Side-chain requirements of a nanobody against a LytR/AlgR family regulator

A surface that mixes hydrophobic and charged side chains poses a double problem: a binder must cover the nonpolar groups without leaving the charges deprived of both water and partners. Such a site lay on the strands and loops of the target, a DNA-binding LytR/AlgR family response regulator from Bacteroidota. All structures and effects on binding described here were computed, and none was measured.

Target sequence: MPEQELRQENQTAVTISDSMDLSFLYFRYDRKMVKVMLNDIQYIESLKDYVRINTTKGPVITKYAITSLEAVLPSLSFIRVHRSYLVSLDKIDSYTQDEISIANIIMPIGKMYRMQVLGILTQSNS

Starting nanobody, numbered sequentially along its chain: QVQLQESGGGLVQAGGSLRLSCAASGSISDAALVGWYRQAPGKQREFVAISIDGDLYYAGSVKGRFTISRDNAKNTVYLQMNSLEPEDTAVYYCNVEKLGSSYWGQGTQVTVSA

Backbone model:
Amino acid sequence: MPEQELRQENQTAVTISDSMDLSFLYFRYDRKMVKVMLNDIQYIESLKDYVRINTTKGPVITKYAITSLEAVLPSLSFIRVHRSYLVSLDKIDSYTQDEISIANIIMPIGKMYRMQVLGILTQSNS
Amino acid sequence: QVQLQESGGGLVQAGGSLRLSCAASGSISDAALVGWYRQAPGKQREFVAISIDGDLYYAGSVKGRFTISRDNAKNTVYLQMNSLEPEDTAVYYCNVEKLGSSYWGQGTQVTVSA
């Protein structure tokens, strides 16, 4: 099955399949490239030059700008909700005007992001 | 399996200093990240300081005032906090990320009075 290659940042080479269930990225972690399935990603936290990618199989910490990761990930599946947070839409348990809950973790919706984020989330109600 | 216990918190006047310690029950020399977070009442937990592969990173609000360090022989992480401000009042939590696992301490209270 042919794999689509995502547009590269200097730091990471990635391969994505035709299906979200089979899509993955490689990230540099602990001197090796670690495979992360997109369907396992819950949310991503920015830590300056690093991101903490929170997955159902444990965290991955890699040197990556959150804005670059936002550009690489499928925009229909992941949304930027805060300058420090990028979340998987399919993993959102609940939300308010100000907050998103994923796996019992509550994250803020940034003021600059609120209109766009709530617009996307309320569309799923129809 | 690593257990973390913070100490060194307390009450201090603005402008003062505190040193927090985080004792780990096992080796931290192979940890991918060691760090400190804090949570003030009614606010969400926020990043304070982290060390990744010897690189040190600080939240903008504490940069220049706080210093993270560690002693691998003692399995201990430190946070030196200088020039404390009332806005630094929070519970401070130690964090260690190791082999795809995340460990957290129970926290130590820091209170900075005007």

The first design combined D to E at position 53 in CDR2 with E to T at position 97 in CDR3. D53 had no stable partner, whereas E97 formed a salt bridge with target R52 and rested against I61. The pair was predicted to be advantageous and became the current lead. T97 hydrogen-bonded to target R52 and packed against P59 and I61, while E53 only grazed the surface. Threonine may have suited this partly polar patch, although its contribution was not isolated.

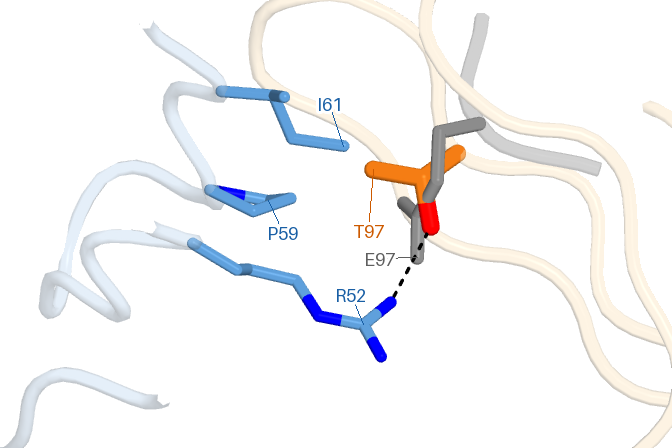
E to T at position 97, with the old side chain gray, the new one orange, and target R52, P59 and I61 blue. These views use one predicted model apiece and draw its polar contacts as dashes; the text follows the consensus of the predictions, so the two can differ.

That threonine, with its bond to target R52, was next replaced by T to F at position 97. The modelled interaction became much weaker, and no reliable pose emerged. The ring could not supply the hydrogen bond and was probably too bulky.

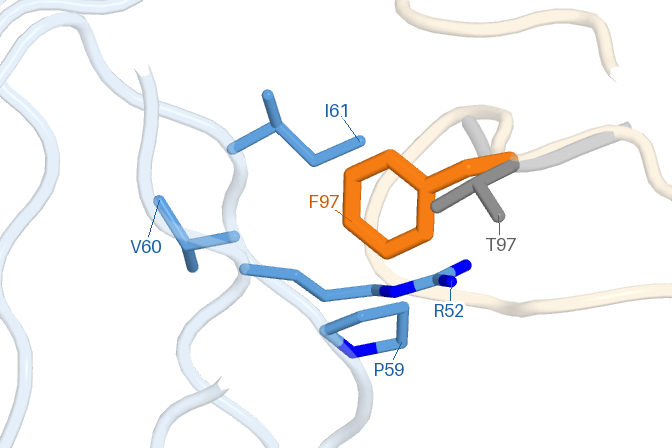
T to F at position 97, laid onto the earlier pose beside target R52, P59 and I61.

L to I at position 33 in CDR1 was paired with Y to W at position 57 in CDR2. L33 had touched target I61, and Y57 had lain along target K48, D49 and Y50, hydrogen-bonding to D49. The calculation strongly disfavored this design and could not place it with confidence. Either altered branching or loss of the hydroxyl could have been responsible.

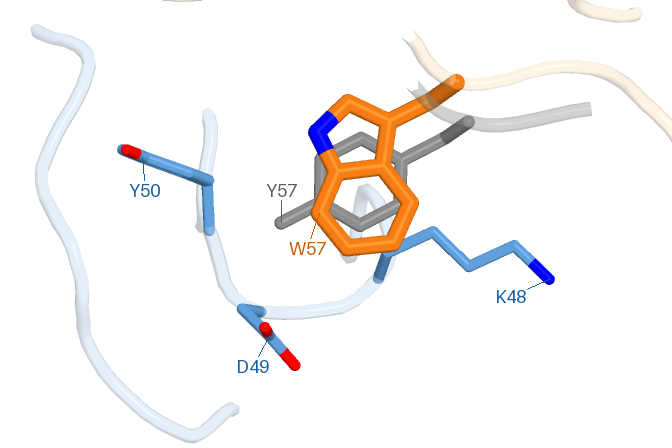
Y to W at position 57, with target K48, D49 and Y50.

Another design made L to Y at position 33, against target I61, and G to A at position 100, where the CDR3 backbone hydrogen-bonded to that of target P59. It was predicted to be severely damaging. Without a dependable pose, the contacts offered no explanation.

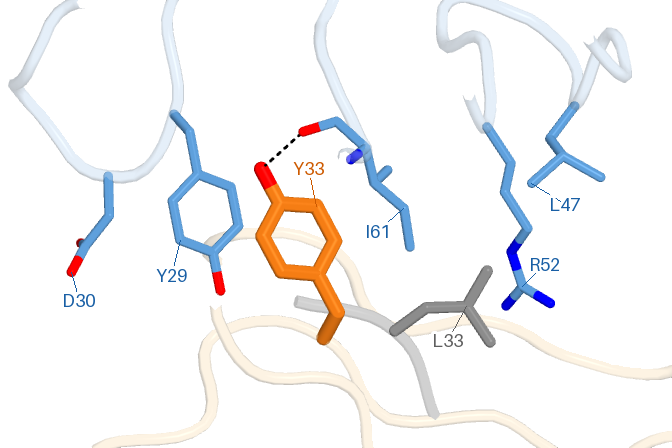
L to Y at position 33, near target Y29, L47, R52 and I61.

G to Y at position 100 was then combined with S to I at position 102, both old residues having contacted target P59. This design was predicted to bind more tightly and became the current lead. Y100 kept the backbone bond and added packing against target K57, G58 and V60, while I102 brushed target R52 and P59. Binder D55 also gained a salt bridge to target K63. The ring's broader coverage was a plausible cause, but the two replacements were not separated.

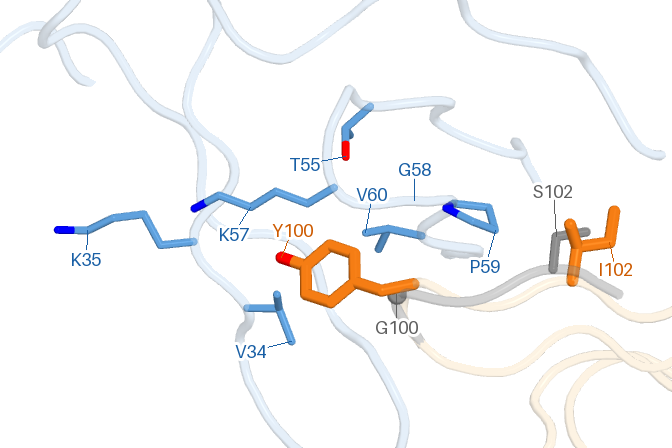
G to Y at position 100 and S to I at position 102, with target K57, G58, P59 and V60.

A to D at position 31 accompanied Y to D at position 100. A31, in CDR1, had only skimmed target Y29, while Y100 had covered target K57 through V60. The result was computed to be highly unfavorable, with no trustworthy pose. Lost ring packing and the cost of desolvating carboxylates were both possible causes.

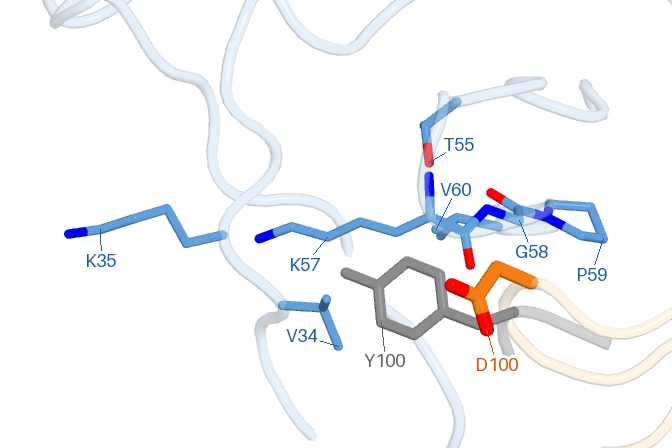
Y to D at position 100, laid onto the earlier pose beside target K57 through V60.

The next design carried D to L at position 30 in CDR1 and L to V at position 99 in CDR3. Both old residues had made backbone hydrogen bonds to target Y29, and L99 had also packed against target Y29, V34 and V60. Predicted binding was far weaker. L30 had no lasting contact, and V99 retained packing on target Y29 and V34 alone. Losing both bonds and the reach to V60 may have outweighed new contacts made by binder Y100.

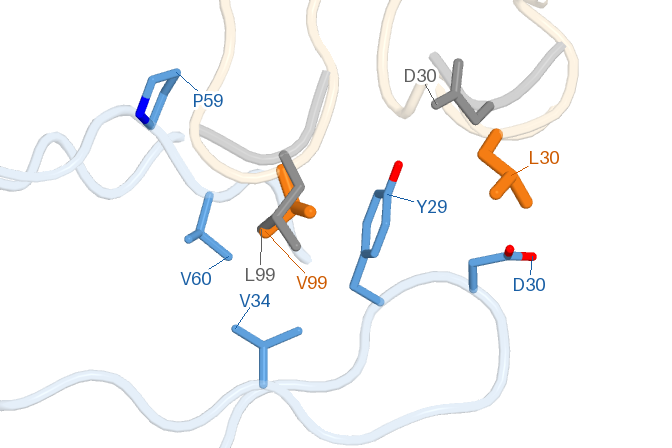
L to V at position 99 and D to L at position 30, with target Y29, V34 and V60.

E to D at position 53 and Y to L at position 100 altered residues that lay against target Y50 and the target K57 to V60 stretch, respectively. The calculation disfavored the pair. D53 held no steady contact, and L100 scarcely reached target G58 and P59, suggesting that the smaller side chains covered too little.

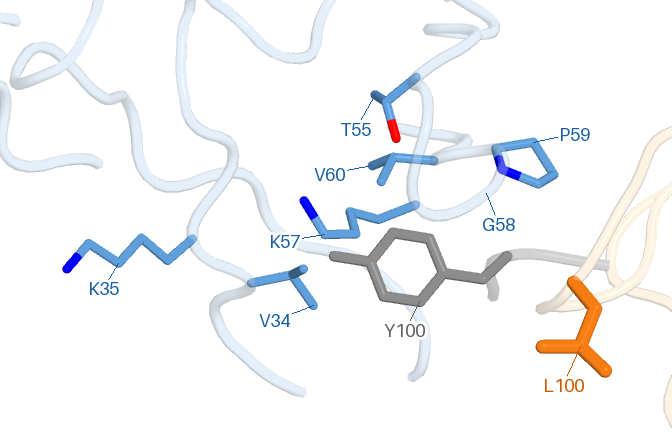
Y to L at position 100, with target K57 through V60.

D to K at position 55 reversed the charge of a CDR2 residue that had packed against and hydrogen-bonded to target Y50 and formed a salt bridge with K63. The modelled interaction became stronger, making this the current lead. K55 bridged to target D49 instead, despite the nearby positive charge of K63. In the binder framework, Y37 and Q44 regained hydrogen bonds to target R52 and E99, respectively, so the benefit may have come partly from a small adjustment across the interface.

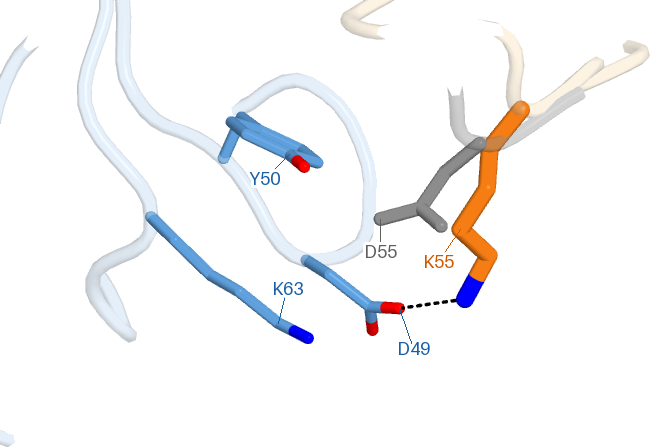
D to K at position 55, with target D49, Y50 and K63.

L to Y at position 99 was tried with S to P at position 101. L99 had engaged target Y29 and V60, while S101 had lightly touched target P59. The design was predicted to be very damaging and yielded no convincing pose. The larger ring or proline's backbone constraint might have distorted CDR3.

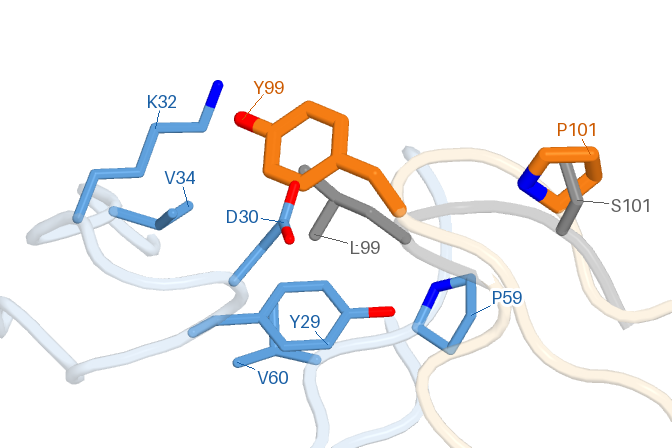
L to Y at position 99 and S to P at position 101, with target Y29, P59 and V60.

I to F at position 52 enlarged a CDR2 side chain seated against target L47 and Y50. This replacement alone was computed to be strongly unfavorable. The binder could not be placed reliably, perhaps because a rigid ring did not fit the space that isoleucine had filled.

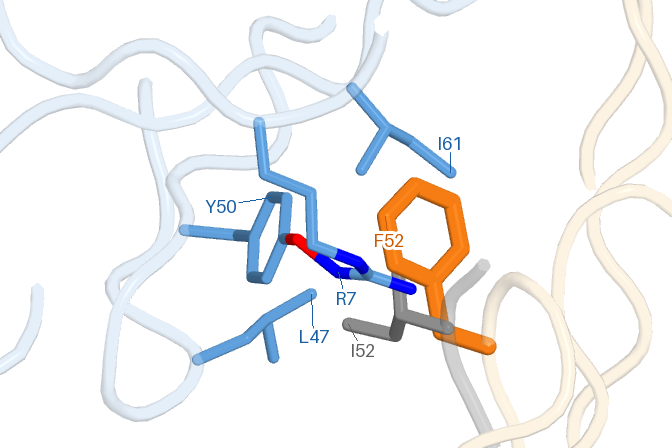
I to F at position 52, with target L47, Y50 and I61.

D to N at position 30 removed a charge from a binder residue that by then only grazed target Y29. It was predicted to be tolerated, with essentially no change, and was not carried forward. N30 made the same marginal contact, suggesting that the charge mattered little.

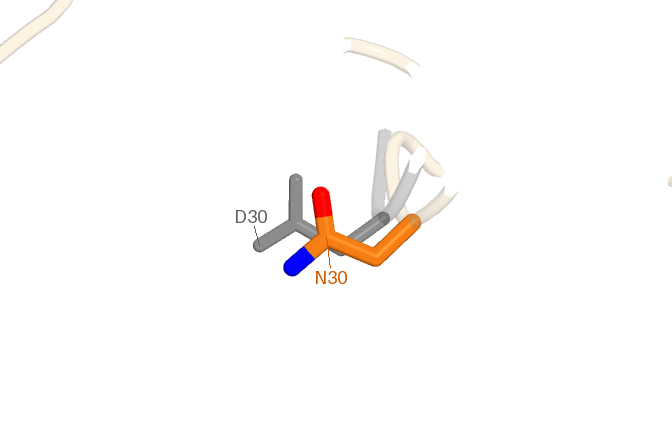
D to N at position 30, with no target residue close enough to be drawn.

D to N at position 30 was repeated alongside A to D at position 32, where alanine had packed against target Y29 and I61. This design was predicted to bind much more weakly. D32 hydrogen-bonded to target Y29 but left I61, and binder L99 lost its bond to Y29 and its packing on V60. Because N30 alone had been neutral, D32 was the likely cause, probably by bringing charge onto a nonpolar patch.

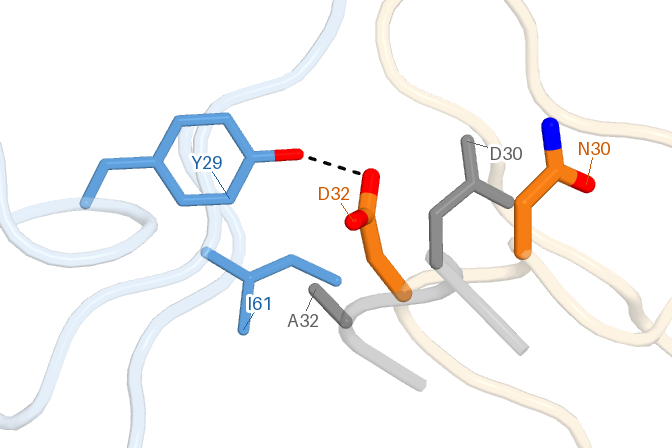
A to D at position 32 and D to N at position 30, with target Y29 and I61.

I to Y at position 52 and Y to F at position 100 changed the residues covering target L47 and Y50 and target K57 through V60, respectively. The calculation heavily disfavored them. The pose shifted, taking Y52 to target Y29 and P59 through I61 and leaving F100 in faint contact with target T56. As with phenylalanine earlier, a ring at position 52 seemed a poor fit.

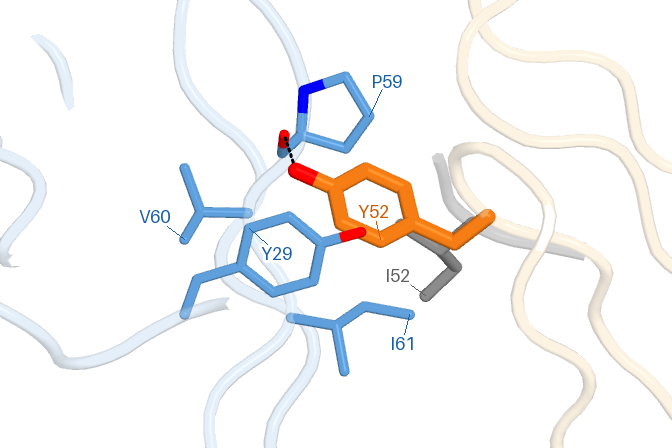
I to Y at position 52, with the old binder laid onto the new pose beside target Y29, P59, V60 and I61.

L to Y at position 33, the contact with target I61, returned with Y to Q at position 100, the contact with target K57 through V60. The modelled interaction weakened greatly, and no credible pose was found. Both designs containing Y33 had fared badly, hinting at crowding, although neither isolated it.

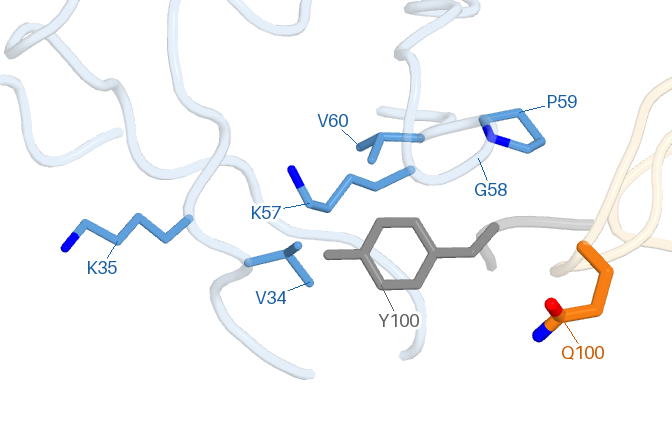
Y to Q at position 100, with target K57 through V60.

L to F at position 99 replaced only the leucine touching target Y29 and V60. It was computed to be unfavorable. F99 kept the backbone bond to target Y29 but lost the packing, and neighboring binder Y100 lost its bond to target P59. The ring apparently unsettled the loop.

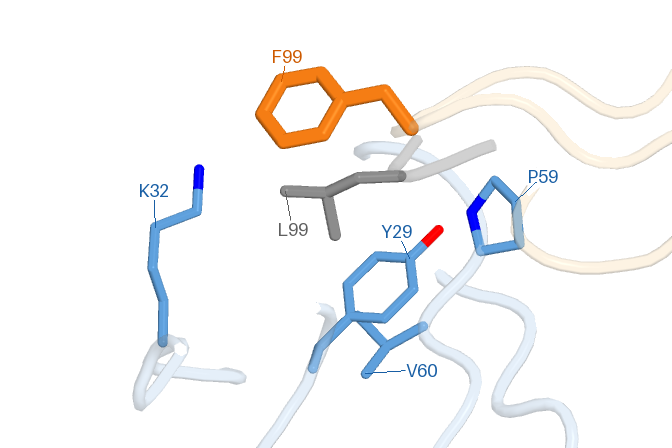
L to F at position 99, with target Y29, P59 and V60.

Y to N at position 57 and Y to L at position 100 removed the rings lying along target K48 through Y50 and K57 through V60. The pair was predicted to be highly damaging. N57 touched only target K48, without the bond to D49, and L100 merely brushed target G58 and P59. Reduced coverage of both patches probably contributed.

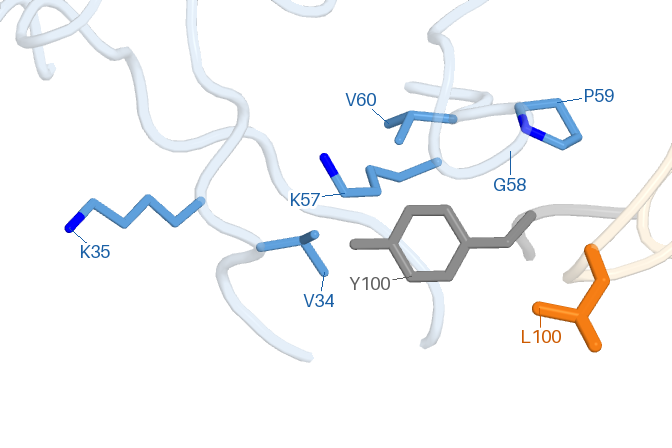
Y to L at position 100, near target V34, K35 and K57 through V60.

The best design overall carried E53, K55, T97, Y100 and I102. It was predicted to bind far more tightly than the starting nanobody, with moderate confidence in the modelled interface.

Final sequence: QVQLQESGGGLVQAGGSLRLSCAASGSISDAALVGWYRQAPGKQREFVAISIEGKLYYAGSVKGRFTISRDNAKNTVYLQMNSLEPEDTAVYYCNVTKLYSIYWGQGTQVTVSA

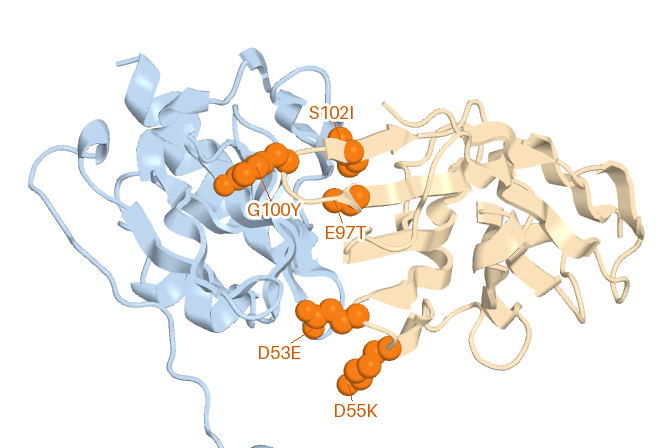
The final complex, with the target pale blue, the binder pale orange and the side chains that differ from the start as orange spheres.

Overall, the predictions favored compact aliphatic binder residues on the target's hydrophobic strands: A32 on Y29 and I61, L33 on I61, I52 on L47 and Y50, and L99 on Y29 and V60. They favored tyrosines at binder positions 57 and 100, spread over the target loops around D49 and G58, although the evidence for both came from paired replacements. The preferred polar contacts were a small hydrogen-bonding threonine at position 97, joining binder Y37 and N95 at target R52, and a lysine at position 55 facing target D49. The calculations argued against rings at binder positions 52, 97 and 99, and less certainly 33, against a carboxylate at 32, and against designs that gave up either loop-covering tyrosine.